# Side-chain edits in a minibinder against an Actinomadura STAS domain

A tryptophan, the only aromatic residue of the site, lay among aliphatic, polar and charged side chains on a mostly helical face of the target, a STAS domain-containing protein from Actinomadura. All structures and binding changes described here were predicted by computation, and none was observed experimentally.

Target sequence: MTASPSALPLGPRLRVDMAAAGPWIVIELFGELDLATVPALMEQAETAIAMTGAPWLALDLSQVSFCDSSGLNAFIRLWKHLRKVRGELALLRPHRRVFNLLERTGLDGVMQICDTLPA

Starting binder, 69 residues: PHLSDKERKVIKKAAEAILEEVKGSSSDSAVLLKTLSNRALEYIEAGNPDHDGLIVTLVDNIIDIIKNL

Structure prediction before any mutation:
């Protein structure tokens, strides 16, 4: 017997959907951003950058319940990439905990954080 | 996480060295390094152990930026 009594699979802890809002490609995130889940975000985001060249990319954080240093690392890596290709990054509607992490690390002064996407 | 006095001194010295190295640069990496290093120094100088988790978060991301220069 190898199964843990408390550890049943609950499905993926992060779902990543793609949408569009005017000039923006919107990556909609549902769940948790940590070391295990960040690769799923990076795969979708890097694919969008590769396909469009210089996209306006928004990460919809409204359904992100948890974000740690790995989640911040993902935002940093995407911010750098998008600046390199002359695209844009926006962090859309972070929940209070995620916003506090951005503010306390100073990244709120570096990255575009929005409630609504600029046209 | 808890940071020892020795670890705080090492981080402080490293952050100060990074800030000196990048002070004349406006590159994207320099903007990030200045932002994160200044915050790390602010929390170290405040001396509040409740900030140790934030200091570690800052250091982890500083290291990643440097590795990818």
């Amino acid at each position: 017997m190898t199964a843990s009594p408390s550890a049943l699979p609950l499905g993926p802890r992060l779902r990543v959907d793609m949408a569009a809002a005017g000039p923006w490609i919107v990556i909609e995130l549902f769940g948790e951003l940590d070391l295990a889940t960040v690769p799923a975000l990076m795969e979708q985001a890097e694919t969008a950058i590769a396909m469009t060249g210089a996209p306006w990319l928004a990460l919809d954080l409204s359904q992100v319940s948890f974000c740690d240093s790995s989640g911040l690392n993902a935002f940093i890596r995407l911010w750098k990439h998008l600046r390199k290709v002359r695209g844009e990054l926006a962090l859309l509607r972070p929940h209070r905990r995620v916003f506090n992490l951005l503010e306390r690390t100073g990244l709120d002064g570096v990255m575009q954080i929005c409630d609504t996407l600029p046209a | 996480p808890h940071l020892s006095d020795k670890e705080r001194k090492v981080i402080k010295k490293a952050a100060e060295a990074i800030l000196e190295e990048v002070k004349g640069s406006s590159s994207d990496s320099a903007v990030l390094l200045k932002t994160l290093s200044n915050r790390a120094l602010e929390y170290i100088e405040a001396g509040n152990p409740d900030h140790d988790g934030l200091i570690v978060t800052l250091v982890d991301n500083i290291i990643d930026i440097i590795k990818n220069l």

The binder met the target with its second and third helices. On helix 2, Asp28 formed a salt bridge with target Arg83, Leu32 rested against target Ile76, Trp79 and Lys80, and Arg39 and Tyr43 hydrogen-bonded to the target backbone. Helix 3 lay across target Ser69, Asn73, Ile76, Arg104 and Thr105. Each design was made from, and compared with, the best one so far, called the baseline.

## 1. Thr35 to Trp and Leu58 to Thr

Carrying Thr35 to Trp and Leu58 to Thr, the binder was predicted to interact far more weakly than the baseline. Binder Thr35, on helix 2, had rested on target Gly106 and Val110, and binder Leu58, on helix 3, on target Thr105. The design could not be placed reliably on the target. The indole may have been too bulky, or threonine too small and polar to replace leucine. Neither edit was kept.

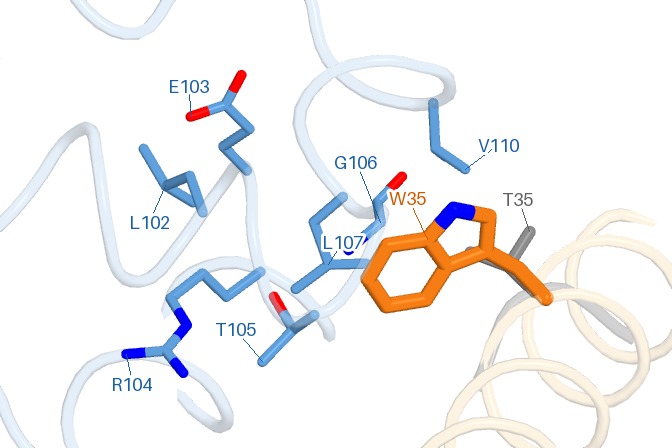
Thr35 to Trp, overlaid on the earlier pose, with the old side chain gray, the new one orange and target residues, including Gly106 and Val110, blue. Each close-up shows one of several predicted models, with close polar atoms joined by dashes; the description keeps to bonds found in a majority of the models.

## 2. Leu36 to Phe

Leu36 to Phe versus the baseline gave a large predicted advantage to the baseline. On binder helix 2, leucine had touched target Leu107, whereas phenylalanine also reached Ile76 and Thr105. However, binder Val31, Leu32 and Arg39 lost their packing against target Val110, Ile76 and Gly106, respectively. The larger ring probably wedged its neighbours away from the surface, and leucine was retained.

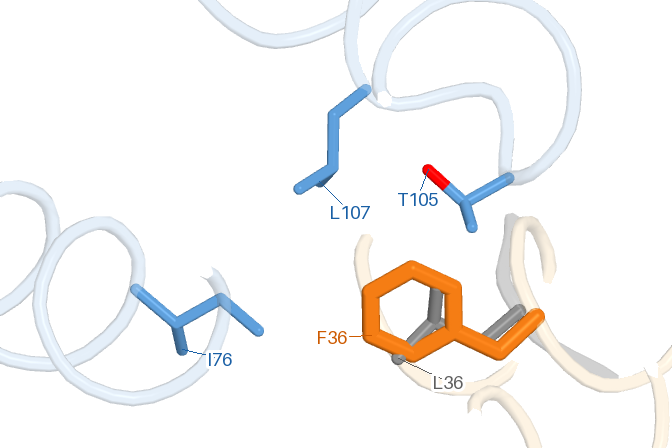
Leu36 to Phe beside target Ile76, Thr105 and Leu107.

## 3. His51 to Asp

If tested, His51 to Asp was expected to come out ahead of the baseline. Histidine, on binder helix 3, had only grazed target Arg104, while aspartate formed a salt bridge with it. Pairing a carboxylate with the positive guanidinium group plausibly turned a marginal contact into a useful one. This design became the baseline.

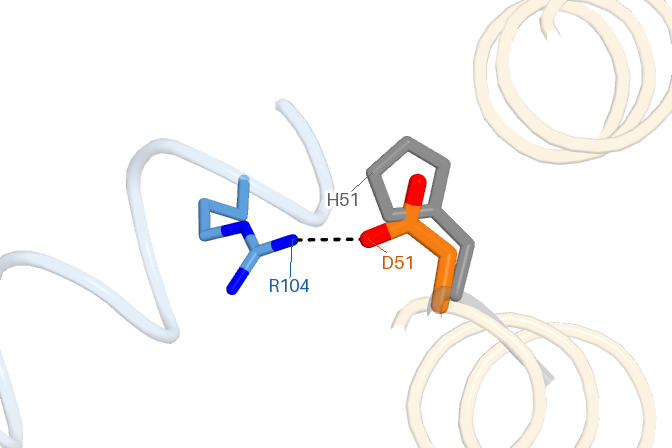
His51 to Asp beside target Arg104.

## 4. Val31 to Asn and Arg39 to His

With Val31 to Asn and Arg39 to His on the binder, predicted binding fell far below the baseline. Both positions lay on helix 2. Valine had brushed target Val110, but asparagine found no lasting partner. Histidine still lay against target Thr105 and Gly106, without arginine's hydrogen bonds to the backbone of Glu103 and Arg104. Binder Leu32 also slipped off target Ile76. Lost hydrophobicity at 31 and lost reach or charge at 39 could each have contributed, and both edits were dropped.

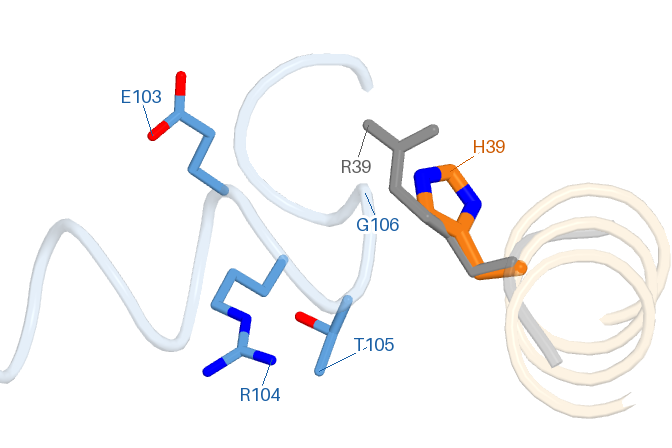
Arg39 to His beside target Glu103, Arg104, Thr105 and Gly106.

## 5. Thr35 to Val

The Thr35 to Val edit seemed to do little to predicted binding. Valine, nearly the same shape as threonine, occupied the same spot against target Gly106 and Val110. This suggested that the hydroxyl at binder position 35 was dispensable. The baseline was unchanged.

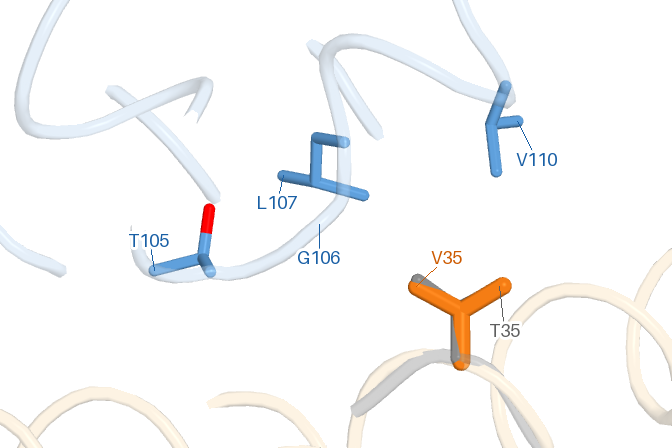
Thr35 to Val beside target Thr105, Gly106, Leu107 and Val110.

## 6. Arg39 to Tyr and Asn61 to Lys

When Arg39 to Tyr and Asn61 to Lys were applied, the modelled interaction weakened greatly. Binder Arg39 had bonded to the backbone of target Glu103 and Arg104. Binder Asn61, on helix 3, had hydrogen-bonded to target Ser69 and the backbone of Asn73 while touching Ile76. No dependable bound arrangement emerged, perhaps because polar contacts on both helices were disturbed together. Neither edit was carried forward.

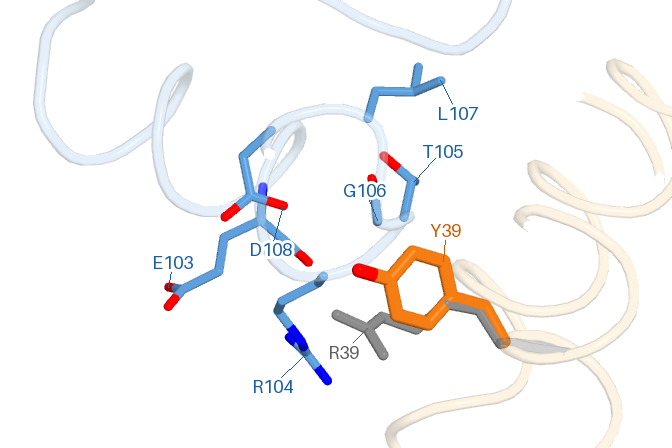
Arg39 to Tyr, overlaid on the earlier pose, near target Glu103 through Asp108.

## 7. Gly24 to Asp

Carrying Gly24 to Asp, the binder formed a predicted interaction that roughly matched the baseline. Neither residue at this binder loop position made lasting contact with the target, so the added charge presumably had no partner. Glycine was retained.

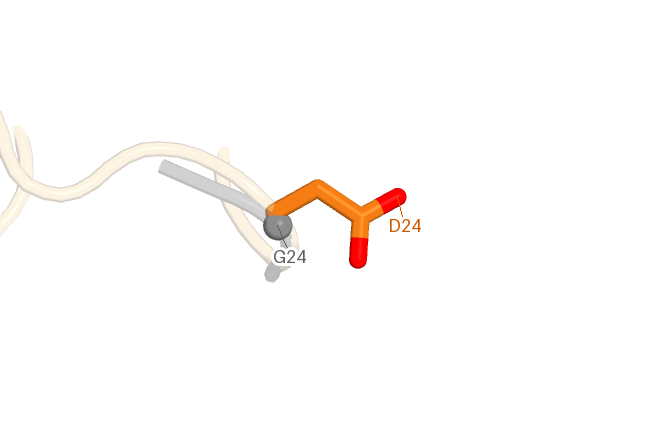
Gly24 to Asp, with no target residue close enough to be drawn.

## 8. Thr35 to Val and Leu54 to Ile

Thr35 to Val with Leu54 to Ile, set against the baseline, gave the predicted advantage to the new design. Binder Val35 kept threonine's contacts with target Gly106 and Val110. On binder helix 3, Leu54 had leaned on target Arg104, and isoleucine extended that contact to Thr105, although binder Arg39 lost touch with target Gly106.

Because Thr35 to Val alone had been neutral, the gain most likely came from Ile54, alone or together with Val35. Branching closer to the backbone may have let it fit this surface more closely. Both edits joined Asp51 in the new baseline.

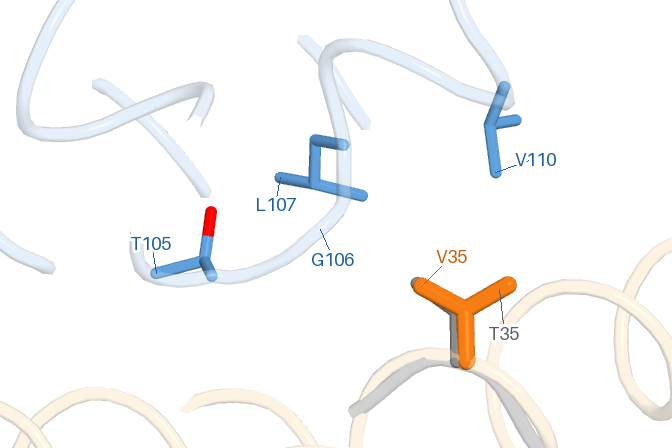
Thr35 to Val near target Thr105, Gly106, Leu107 and Val110.

## 9. Lys6 to Ala

In a test, Lys6 to Ala was expected to finish about level with the baseline. Neither side chain, on binder helix 1, engaged the target steadily. Binder Arg39 regained its contact with target Gly106, without evident benefit, and the edit was not adopted.

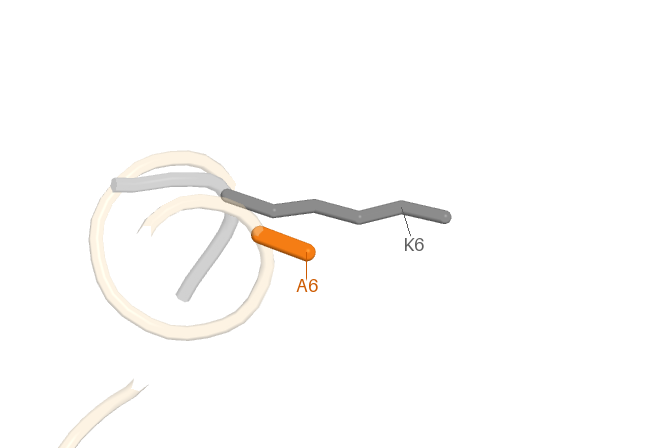
Lys6 to Ala, with no target residue near enough to appear.

## 10. Leu32 to Ile and Ile65 to Val

Leu32 to Ile and Ile65 to Val on the binder left computed binding essentially flat. At binder position 32, isoleucine held on to target Ile76 and Trp79 and exchanged Lys80 for Val110. On helix 3, the shorter Val65 only skimmed target Ile76, where Ile65 had packed. Meanwhile, binder Val31 settled against target Trp79, and binder Asp60 gained a hydrogen bond to target Ser69. These gains and losses may have cancelled, and the baseline stood.

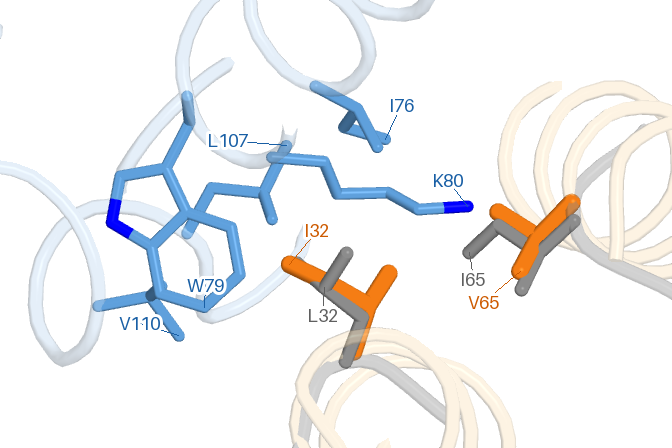
Leu32 to Ile and Ile65 to Val beside target Ile76, Trp79, Lys80 and Val110.

## 11. Tyr43 to Leu

The Tyr43 to Leu edit appeared to hurt predicted binding. Tyrosine, on binder helix 2, had both lain against target Arg104 and hydrogen-bonded to its backbone. Leucine scarcely reached that residue, and binder Ile54 lost contact with target Thr105. The position probably benefited from the ring's length and its hydroxyl, so tyrosine stayed.

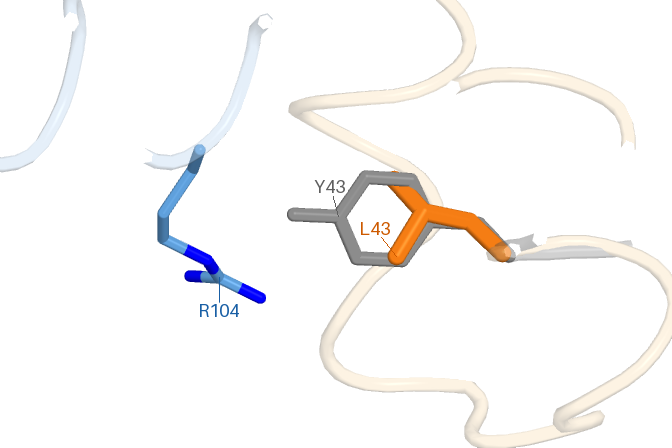
Tyr43 to Leu beside target Arg104.

## 12. Leu32 to Val and Ile65 to Ala

Once Leu32 to Val and Ile65 to Ala were applied, binding was predicted to weaken sharply. Binder Val32 still met target Ile76 and Trp79 but no longer Lys80, while binder Ala65 left target Ile76 and merely brushed Lys80. New contacts from binder Val31 to target Trp79 and binder Asp60 to target Ser69 did not compensate. Given the tolerated edits of design 10, this deeper trimming probably left too little hydrophobic bulk around target Ile76, though neither position was tested alone. Both edits were discarded.

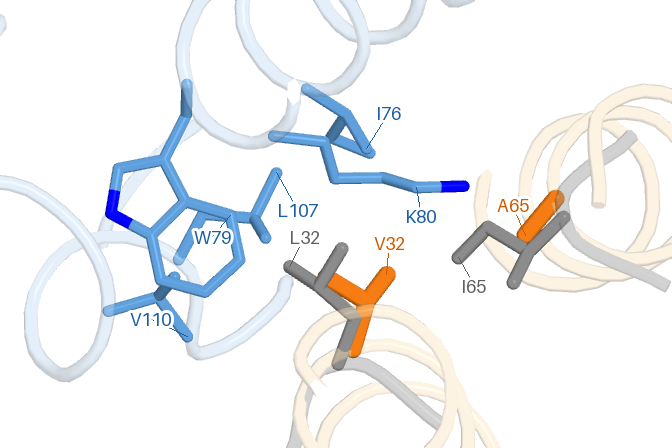
Leu32 to Val and Ile65 to Ala beside target Ile76, Trp79 and Lys80.

## 13. Asp51 to Trp and Ile65 to Leu

Carrying Asp51 to Trp and Ile65 to Leu, the binder had a far weaker modelled interaction than the baseline. Tryptophan lay against target Arg104 but could not replace the salt bridge. Binder Leu65 kept target Ile76 and added Lys80, and binder Arg39 regained target Gly106. Loss of the charge pair would agree with design 3, although a cost from Leu65 could not be excluded. Neither edit was kept.

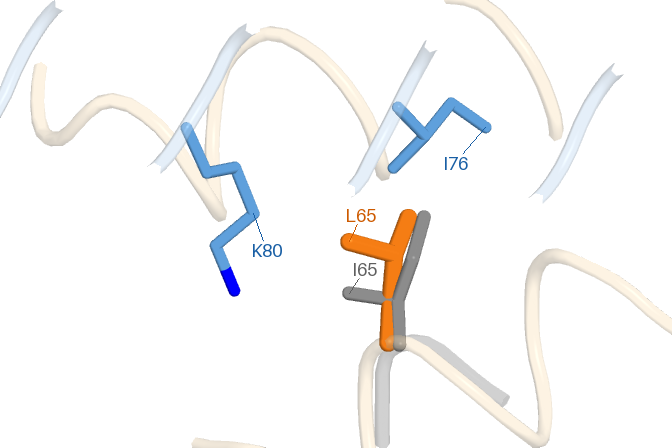
Ile65 to Leu beside target Ile76 and Lys80.

## 14. Leu32 to Asn and Arg39 to Met

Leu32 to Asn with Arg39 to Met, compared with the baseline, left the baseline far ahead in predicted binding. Binder Leu32 had covered target Ile76, Trp79 and Lys80, and binder Arg39 had engaged target Glu103 through Thr105. The design had no trustworthy placement, so its contacts were unknown. An amide would plausibly suit that nonpolar patch poorly, and methionine lacked arginine's charge. The baseline was retained.

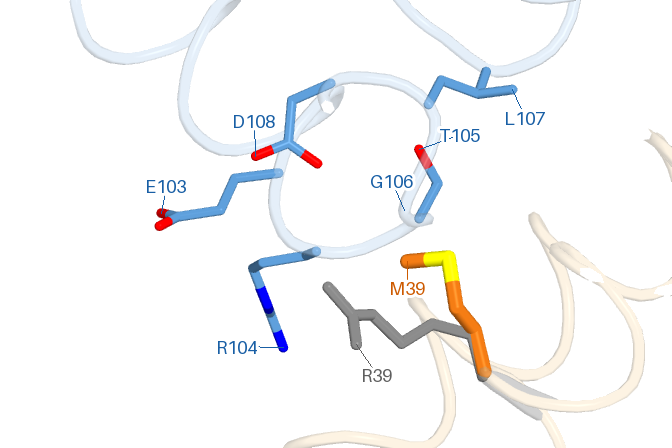
Arg39 to Met, overlaid on the earlier pose, near target Glu103 through Asp108.

## 15. Val35 to Leu and Arg39 to Ser

If tested, Val35 to Leu with Arg39 to Ser was expected to fall far behind the baseline. Binder Val35 had fitted against target Gly106 and Val110, next to the target backbone held by binder Arg39. How this design would sit on the target remained unresolved. Leucine may have crowded the surface, as tryptophan may have in design 1, or serine may have been too short and uncharged. Both edits were set aside.

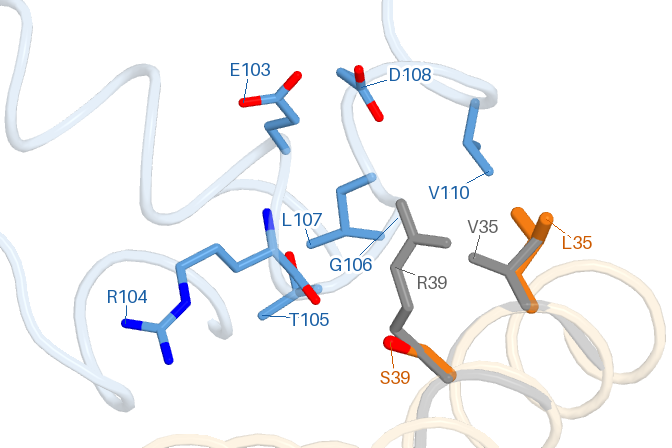
Val35 to Leu and Arg39 to Ser, overlaid on the earlier pose, near target Glu103 through Asp108 and Val110.

## 16. Val31 to Ser

Val31 to Ser on the binder brought predicted binding down from the baseline. Valine had made only glancing contact with target Trp79 and Val110, and serine made none that persisted. Such light contacts did not fully explain the loss, although valine may have helped shield these nonpolar residues from water. Valine was kept.

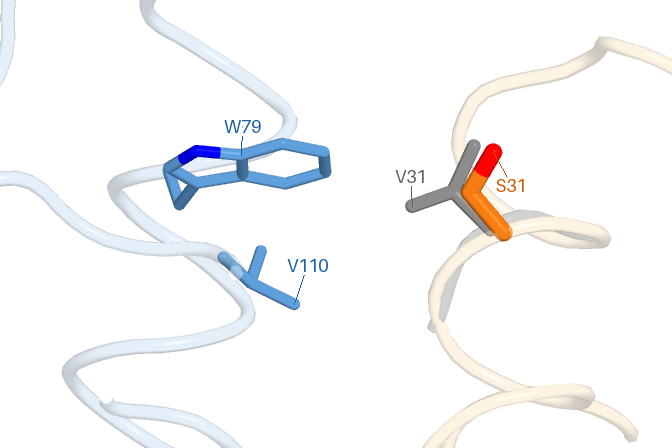
Val31 to Ser beside target Trp79 and Val110.

## 17. Arg39 to Lys

The Arg39 to Lys edit seemed to make little difference to computed binding. Arginine had rested on target Arg104 and Thr105 and bonded to the backbone of Glu103 and Arg104. Lysine lay against target Thr105 and Gly106 without those bonds, which were therefore apparently not essential. A long, positive side chain may have been enough beside the end of a target helix, where backbone carbonyls tend to be exposed. Histidine, tyrosine, methionine and serine all lacked that combination, but each had come with a second edit. Arginine remained in the baseline.

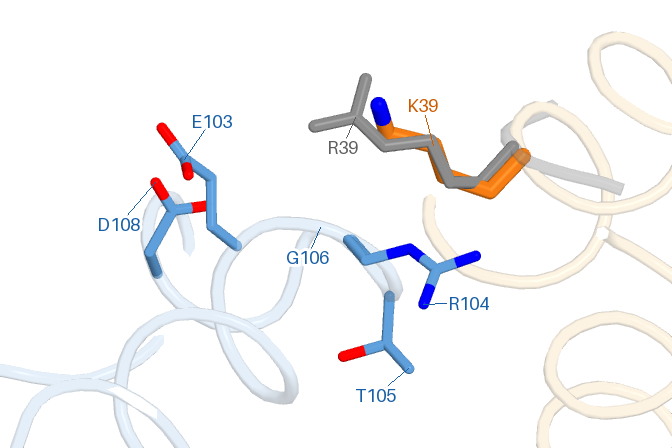
Arg39 to Lys beside target Glu103, Arg104, Thr105, Gly106 and Asp108.

## 18. Thr57 to Gly

When Thr57 to Gly was applied, the interaction was predicted to weaken. Threonine, on binder helix 3, had sat against target Ser69, which glycine hardly reached. Binder Asp64 also lost its packing on target Asn73, although binder Asn61 gained a hydrogen bond there and binder Arg39 touched target Gly106. Reduced packing and glycine's tendency to destabilize helices were both plausible causes. The edit was not kept.

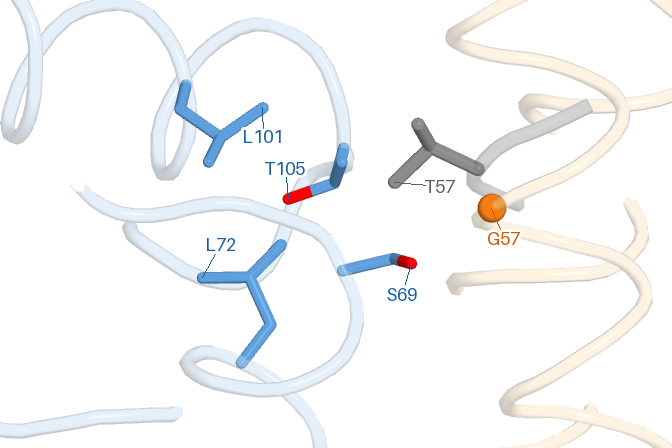
Thr57 to Gly beside target Ser69, Leu72, Leu101 and Thr105.

## The final design and what the target favored

Design 8, carrying Thr35 to Val, His51 to Asp and Leu54 to Ile, was the best overall. It was predicted to bind better than the starting binder, and its interface was modelled with confidence.

Final binder: PHLSDKERKVIKKAAEAILEEVKGSSSDSAVLLKVLSNRALEYIEAGNPDDDGIIVTLVDNIIDIIKNL

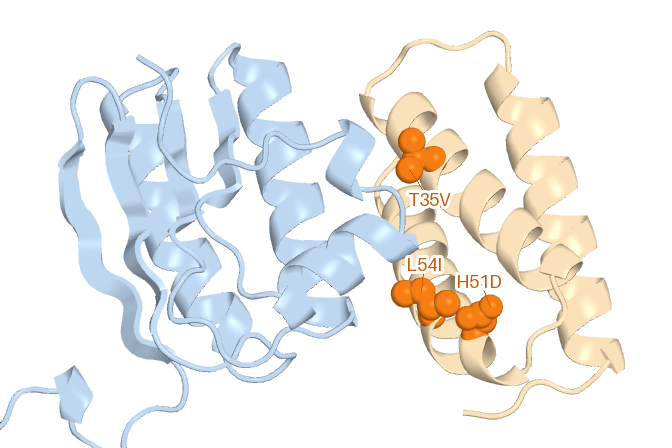
The whole final complex, with the target pale blue, the binder pale orange and the side chains that differ from the start as orange spheres.

The predictions favored a binder that surrounded target Arg104, with aspartate at 51 for a salt bridge, isoleucine at 54 for packing that extended to target Thr105, and tyrosine at 43 to reach the backbone. Nearby, they favored a long cation, arginine or lysine, at binder position 39 and a compact threonine or valine at 35.

Over target Ile76, Trp79, Leu107 and Val110, the preferred binder residues were aliphatic: valine at 31, leucine at 32 and 36, and isoleucine at 65, with Ile32 and Val65 tolerated as a pair. Binder Thr57 was preferred to glycine against target Ser69. Binder Asp28, Ser29, Asn61 and Asp64 supplied further polar contacts, and binder Leu58 covered target Thr105, though none of these five was edited alone.

The predictions argued against phenylalanine at binder position 36, serine at 31 and leucine at 43. With less certainty, because the edits came in pairs, they also disfavored enlarging position 35, removing the charge at 39 or 51, and cutting back both 32 and 65.